# Side chain swaps in a nanobody against a putative carboxymuconolactone decarboxylase

The target was a putative carboxymuconolactone decarboxylase family protein, or possibly one domain of it: MNSLKEILENKKINEKRLEKEAPDLYNGFMAMASHYYKEGSLSTKYKQLMSVTAAVATKCVPCMVISANNAINAGATREEVIEAAAIGIKFGGASAYTIVRNNLLNCLDEIESIH

The starting binder was a nanobody (VHH) of 126 residues: QVQLVETGGGLVQPGGSLRLSCTASGFTDGIYYMRWVRQAPGKGLEWLSGILVYTGLTTYADSVKGRFTISRDNAKNTLYLQMNSLQPDDTAVYFCAARVRRRGPGRLGSEVIEYWGQGTQVTVSS

Predicted complex (target, then binder):
């Protein structure tokens, strides 16, 4: 089961390992990544929704789950996340549809179960 | 009409076990999350455990981890709580709750509705 919790924990653990094994790669990516989601002409929420679209289109399940979580934290609704995913399906085809059906809905349910 | 009915409560000695059941009926919207909550005499509601219906992912409050197990029988639409190693401070009314997602007005989004059962009394006493 690819729960949000498992994906986030794996990211945390393996980012530390990558930083140690390949610091130039890690630091280069982190420097670039620090720029992506700042509030600008596009809101942080909208940028996270665009990331959902891109993750779906490129069929990266961990990317999709993380981006959906970040979008919700930035104020997106479940419906906005699904709309962004639908645009990704247009470009990703049947395999993109499959990861939305199988993985995104489960992730959104997990986010909404927090009491 | 929507209904959640808890059964399986009763009197049990310290160290004993009980299994609570909660049968859901009349739901036209899909249940996505079910949980157990208890209310001890004179106290507020305490969340104990929840289960995501579509994945089976379970979560537990620290106070009951290792002693209580939540499970669901999809065919019977019944939620269970197995309670082991019961102690007097587990005495409470135990409630089942189910969350459904219903489309809100127009296409502005969905809303979450939570339904509750009537509760079942668990008493742990010598």
């Amino acid at each position: 089961m690819n729960s949000l919790k498992e994906i986030l924990e794996n990211k945390k653990i393996n980012e530390k390992r990558l930083e140690k094994e390949a610091p130039d790669l890690y630091n280069g990516f982190m420097a670039m990544a620090s720029h992506y989601y700042k509030e600008g002409s596009l809101s942080t929420k909208y940028k996270q929704l665009m990331s959902v679209t891109a993750a779906v289109a490129t069929k990266c399940v961990p990317c999709m789950v993380i981006s959906a979580n970040n979008a919700i934290n930035a104020g997106a609704t479940r419906e906005e996340v699904i709309e962004a995913a639908a645009i990704g399906i247009k470009f990703g085809g049947a395999s993109a549809y499959t990861i939305v059906r199988n993985n995104l809905l489960n992730c959104l349910d997990e986010i909404e179960s927090i009491h | 009409q929507v209904q959640l009915v808890e059964t399986g409560g009763g009197l049990v000695q310290p160290g004993g076990s009980l299994r609570l059941s909660c049968t859901a009926s009349g739901f036209t919207d899909g249940i996505y999350y079910m949980r157990w909550v208890r209310q001890a005499p004179g106290k507020g509601l305490e969340w104990l455990s929840g289960i995501l219906v579509y994945t089976g992912l379970t979560t537990y409050a620290d106070s009951v981890k290792g002693r209580f197990t939540i499970s669901r029988d999809n065919a019977k639409n019944t939620l269970y709580l197995q309670m082991n190693s019961l102690q007097p401070d587990d005495t409470a009314v135990y409630f089942c709750a189910a969350r459904v997602r219903r489309r809100g007005p127009g296409r502005l989004g969905s809303e979450v509705i939570e339904y509750w059962g009537q509760g079942t009394q668990v008493t742990v006493s010598s």

Residues are numbered sequentially along each chain, without an antibody numbering scheme. Every structure and outcome here came from a prediction model, and none was measured in an experiment.

The site was largely helical and rich in acidic side chains. It took in the target's C-terminal stretch, including N106, D109, E110, E112, S113 and H115, along with R78 and E79 on another helix and a little of the N-terminus.

In the starting model, the nanobody's three binding loops all reached this surface. CDR1 laid Y32 and Y33 against the C-terminal stretch, CDR2 contributed L52, T55 and L57, and CDR3 made polar contacts through R99, R101 and S110. The framework residue W47 rested on the target's H115. Each step below tested one swap on the current lead, meaning the best design up to that point.

1. The first swap was L to S at position 52, in CDR2, where the leucine lay against the target's D109 and E110. The modelled interaction got weaker, and the starting design remained the current lead. The variant could not be placed on the target with confidence, so there were no new contacts to inspect. Serine is much smaller than leucine, and it probably could not cover the same surface. Even acidic residues have carbon stems on which a nonpolar side chain can rest.

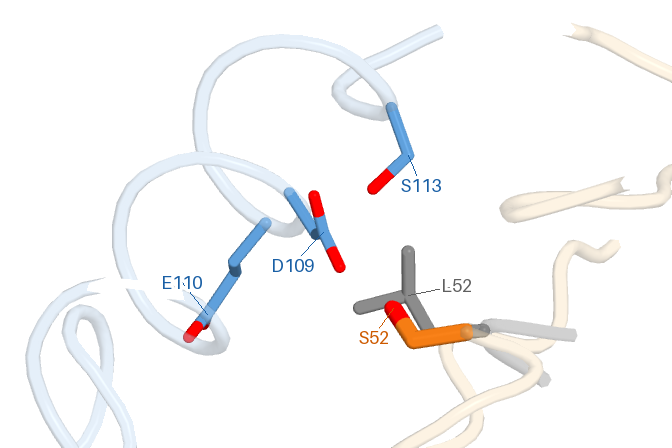
L to S at binder position 52, with the old side chain in gray, the new one in orange, and target residues D109, E110 and S113 in blue. These views use one predicted model apiece and draw its polar contacts as dashes; the text follows the consensus of the predictions, so the two can differ.

2. Also in CDR2, Y to K at position 54 replaced a tyrosine that only grazed the target's N106 and D109. Predicted affinity fell, and the swap was dropped. No reliable bound arrangement emerged. A lysine near an aspartate looks attractive on paper, but a flexible charged group has to reach the right geometry to repay the cost of shedding water. That may not have been possible here, though the tyrosine's faint contacts left the cause uncertain.

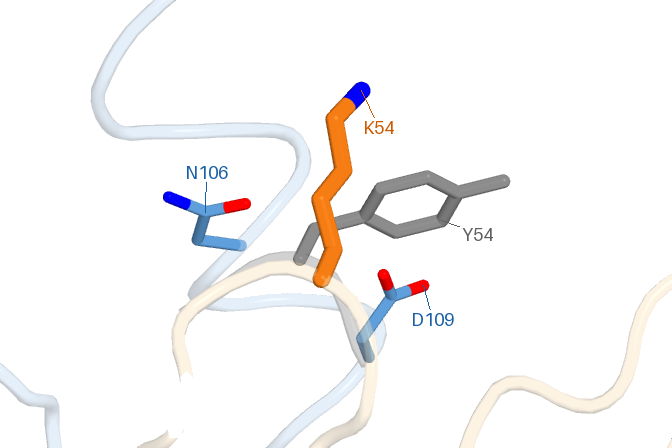
Y to K at binder position 54, with target residues N106 and D109.

3. In CDR1, Y to P at position 32 removed a ring that rested on the target's D109 and E112. This variant was inferior by the score and was set aside. The model gave no dependable placement for it. Proline lacks the broad face of an aromatic ring and also restricts the backbone, so lost packing, a distorted loop or both could have been responsible.

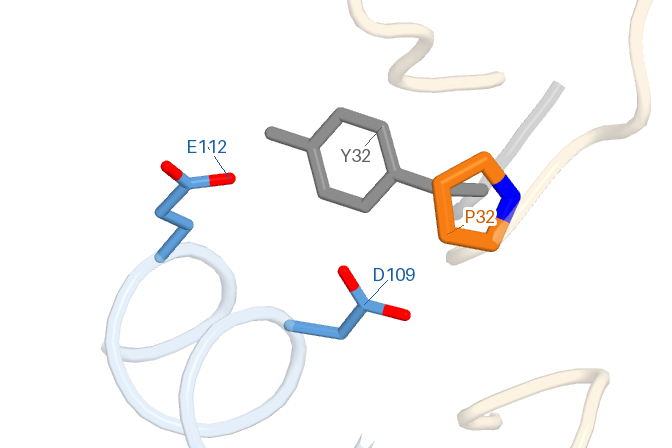
Y to P at binder position 32, beside the target's D109 and E112.

4. Next came Y to L at position 33, whose tyrosine sat against the target's S113. The modelled interaction weakened, leaving the current lead unchanged. With no trustworthy complex to examine, the reason could only be inferred. Leucine is hydrophobic, but it is branched and shorter than tyrosine, and it may have been a poor substitute for a flat ring.

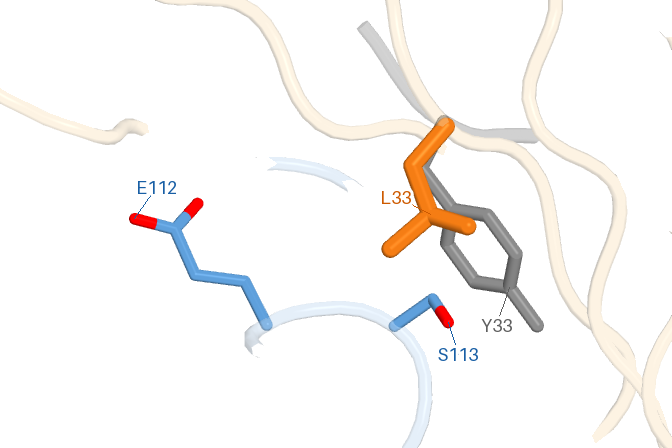
Y to L at binder position 33, shown with target residues E112 and S113.

5. In CDR3, the swap was R to Q at position 101. The arginine formed salt bridges with the target's D109 and E112 while lying against the target's R78, close to a charge of the same sign. Predicted affinity fell, so the arginine stayed. The variant's position on the target was uncertain. A neutral glutamine would remove any repulsion from R78, but it cannot form salt bridges, and those were probably worth more.

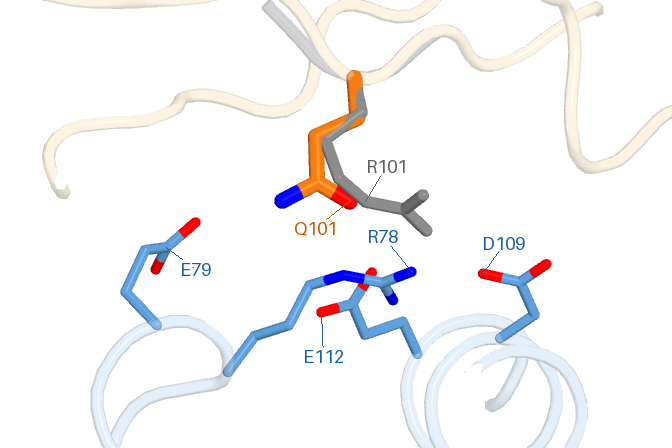
R to Q at binder position 101, with the variant laid onto the earlier design's pose and target residues R78, E79, D109 and E112 drawn.

6. Further along CDR3, S to N at position 110 changed a serine that hydrogen bonded to the target's E79, both through the backbone and through a side chain. The result was about level by the score, and the serine was kept. The asparagine barely reached E79, and the binder's Y32 lost its packing on the target's E112. Meanwhile, the binder's R35 and R99 gained hydrogen bonds to the backbone of the target's H115. The gains and losses may have roughly cancelled.

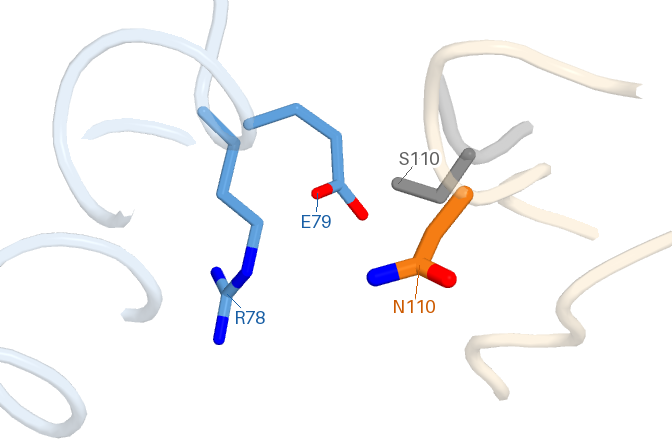
S to N at binder position 110, near the target's R78 and E79.

7. Back in CDR2, T to S at position 55 altered a threonine that leaned on the target's N106. The modelled interaction got much stronger, and this variant became the current lead. Serine rested on the same target residue, so the contacts did not explain the size of the gain. The swap keeps a hydroxyl and removes a methyl group, which might have eased crowding or let the loop settle more comfortably.

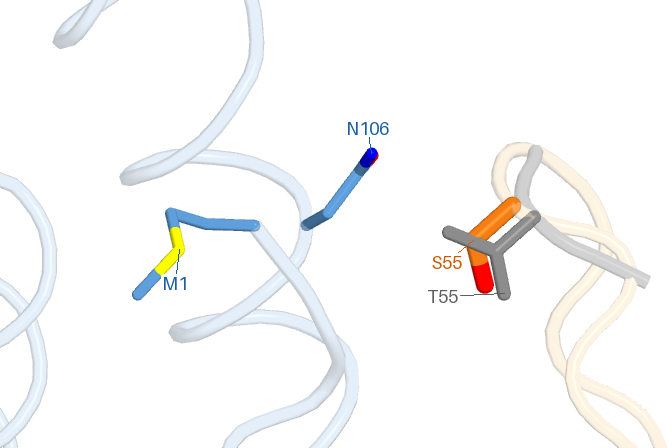
T to S at binder position 55, with target residues M1 and N106.

8. With S55 in place, the binder received Y to F at position 32. In the current lead, this tyrosine lay against the target's D109 and E112 and also hydrogen bonded to the backbone of E112. Predicted affinity rose, and the swap was carried forward. Phenylalanine kept the packing on both residues without the hydrogen bond. Taken with the proline result, this suggested that the ring was the useful part. A hydroxyl at an interface gives up bonds to water, and this one may not have earned them back.

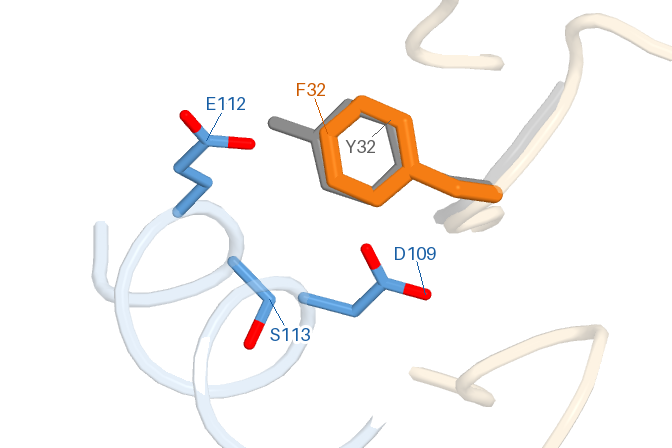
Y to F at binder position 32, alongside the target's D109, E112 and S113.

9. The current lead now carried F32 and S55. In its CDR3, L to G at position 108 removed a side chain from a residue that only brushed the target's E79. Predicted affinity hardly moved, and the swap was not adopted. Glycine was just as marginal a contact, although the binder's neighbouring R107 gained a salt bridge with the target's E83. The leucine appeared to contribute little, and the new charge pair brought no clear net benefit.

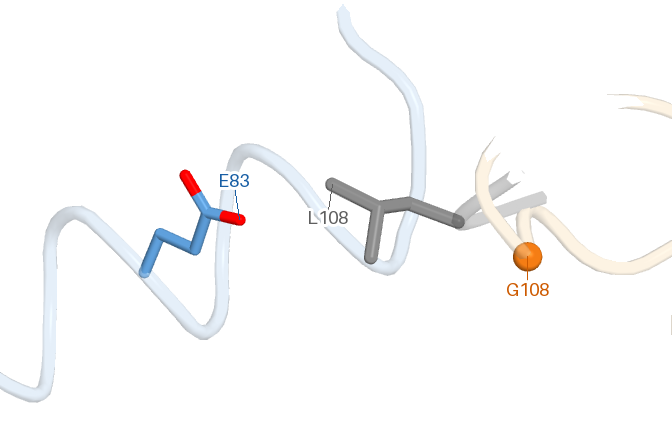
L to G at binder position 108, shown with the target's E83.

10. R to Q at position 101 was then tried on this newer background. As before, the arginine paired with the target's D109 and E112 and lay against its R78. The variant was far inferior by the score and was discarded. This time the contacts could be read: glutamine made a hydrogen bond to E112, but the salt bridges and the packing on R78 were gone. The binder's L57 also lost its contact with the target's S3. Both tests pointed to a need for arginine's charge, its reach or both.

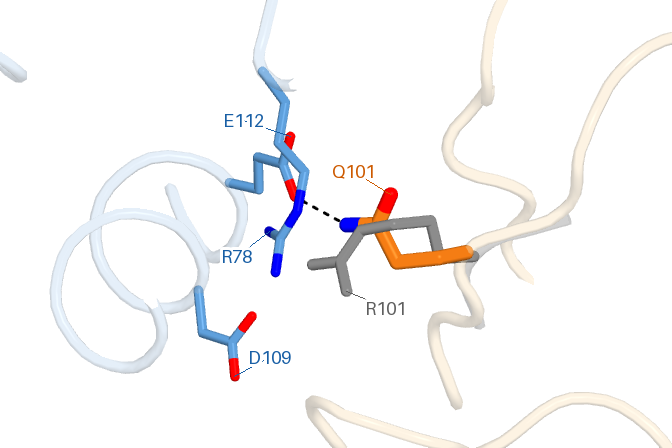
R to Q at binder position 101, among target residues R78, D109 and E112.

11. Y to N at position 54 revisited the CDR2 tyrosine that skimmed the target's N106 and D109. The modelled interaction stayed about as strong, and the current lead kept its tyrosine. Asparagine formed a hydrogen bond to D109, which may have made up for whatever the ring supplied. An aromatic residue thus seemed dispensable here, and the earlier loss with lysine more likely reflected something about lysine itself.

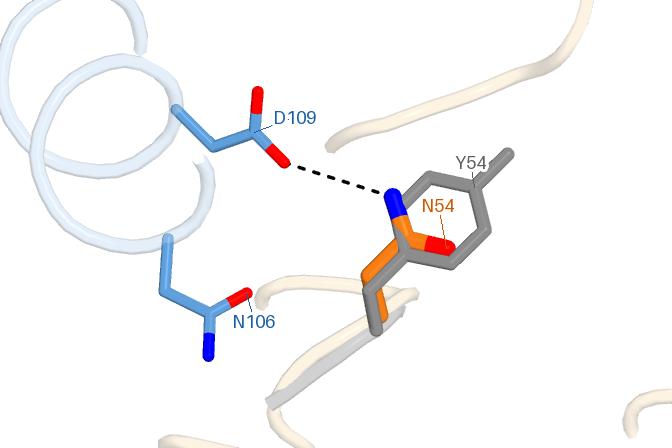
Y to N at binder position 54, next to the target's N106 and D109.

12. The same exchange was made in CDR1, as Y to N at position 33, where the ring met the target's S113. Predicted affinity fell, and the tyrosine was retained. Asparagine still rested against S113, so no lost partner accounted for the drop. A smaller polar side chain may touch the same residue while filling less of the space around it.

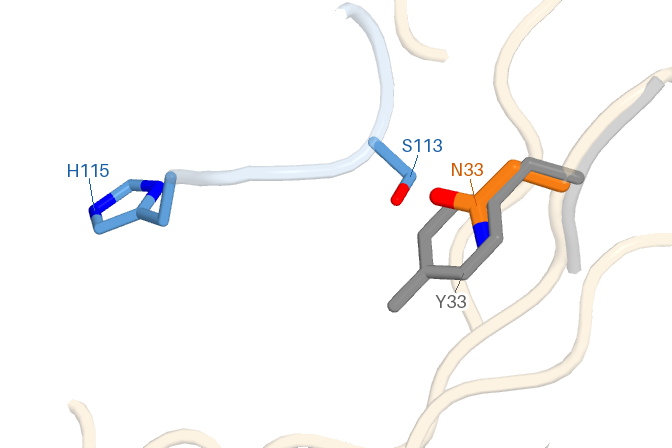
Y to N at binder position 33, with target residues S113 and H115.

13. Y to T at position 33 put another side chain in place of the tyrosine that lay on the target's S113. The modelled interaction got much weaker, and the current lead stood. Threonine also maintained that contact, leaving the size of the loss unexplained. Leucine, asparagine and threonine differ in polarity and shape, yet each fell short of tyrosine. The simplest inference was that the large ring mattered, either to cover the target or to support the binder's own loops.

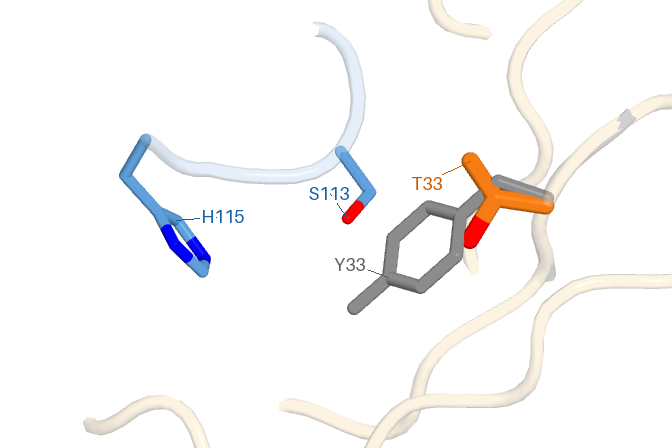
Y to T at binder position 33, shown with the target's S113 and H115.

14. In CDR3, G to N at position 109 added a side chain where glycine had made only glancing contact with the target's E79. This variant was superior by the score and became the current lead, with N109 joining F32 and S55. The asparagine hydrogen bonded to the target's T77 and settled against both T77 and E79. Its short, neutral amide probably suited this polar patch, extending the interface without bringing another negative charge toward the glutamate.

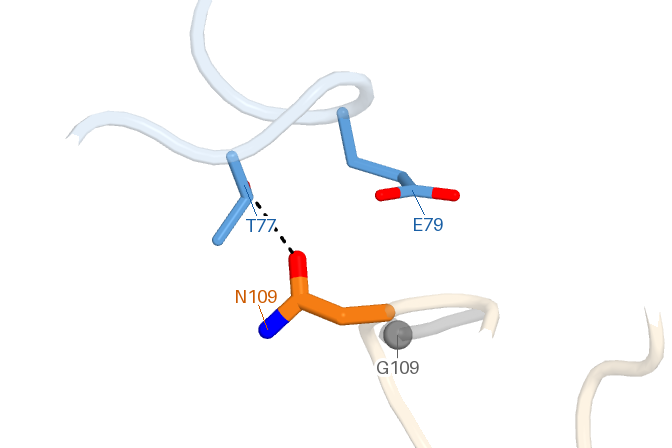
G to N at binder position 109, beside target residues T77 and E79.

15. L to K at position 52 placed a positive charge where leucine rested on the target's D109 and E110. Predicted affinity fell sharply, and the leucine stayed. The model found no convincing way to seat the variant. Since serine had also lost ground here, the position seemed to call for nonpolar bulk despite its acidic neighbours. Lysine's charged tip may have been too enclosed to stay hydrated and too poorly placed to form a salt bridge.

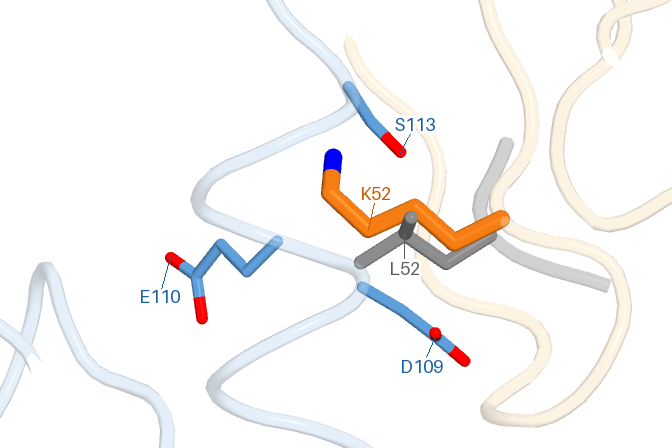
L to K at binder position 52, with the target's D109, E110 and S113.

16. S to L at position 110 replaced the CDR3 serine that hydrogen bonded to the target's E79. The variant was inferior by the score and was not kept. Leucine preserved the backbone hydrogen bond but lost the other one, which had presumably involved the serine hydroxyl. Asparagine had been tolerated here on the starting design, with contacts shifting elsewhere, so a lost bond may not have been the whole story. A bulky nonpolar group beside a carboxylate was a plausible added cost.

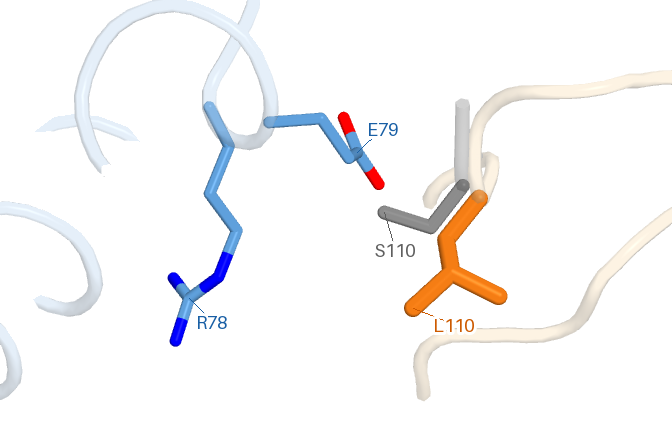
S to L at binder position 110, near target residues R78 and E79.

The best design in the series was the one from step 14: QVQLVETGGGLVQPGGSLRLSCTASGFTDGIFYMRWVRQAPGKGLEWLSGILVYSGLTTYADSVKGRFTISRDNAKNTLYLQMNSLQPDDTAVYFCAARVRRRGPGRLNSEVIEYWGQGTQVTVSS

It differed from the start by Y to F at position 32, T to S at position 55 and G to N at position 109, one swap in each binding loop. It was far superior to the starting design by the score, and its interface was predicted with moderate confidence.

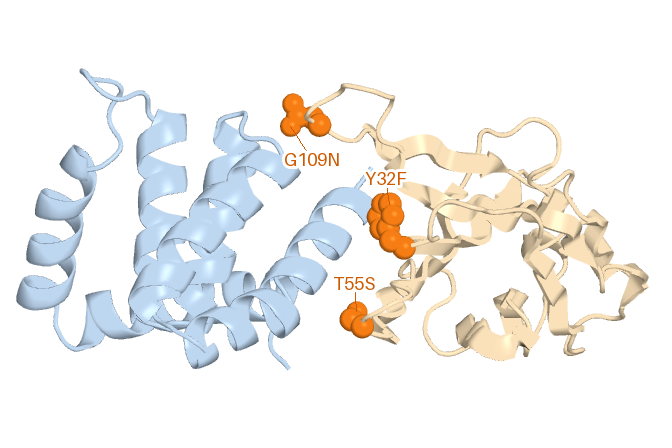
The whole final complex, with the target in pale blue, the binder in pale orange and the side chains that differ from the start as orange spheres.

Against this target, the predictions favored a binder that covered the acidic C-terminal helix with nonpolar and aromatic side chains and added a well-placed positive charge. On the binder, that meant leucine at 52 against the target's D109 and E110, an aromatic ring at 32 against D109 and E112, preferably phenylalanine, and tyrosine at 33 against S113. Arginine at binder position 101 supplied the salt bridges to the target's D109 and E112, and it was preferred to glutamine even with the target's R78 close by. The binder's L57, R99 and V112 also touched this helix in the final model, but their importance was not tested.

Around that core, the predictions favored small polar side chains: serine over threonine at binder position 55 beside the target's N106, and asparagine at 109 with serine at 110 facing the target's T77 and E79. There was some freedom in the binder, since asparagine at 54 or 110 and glycine at 108 each left predicted affinity about the same. The changes to avoid were giving up the rings at 32 or 33, shrinking 52 to serine, removing the charge at 101 and putting leucine at 110. Lysine at 52 or 54 was disfavored too, so a nearby acidic residue was not reason enough to add a positive charge.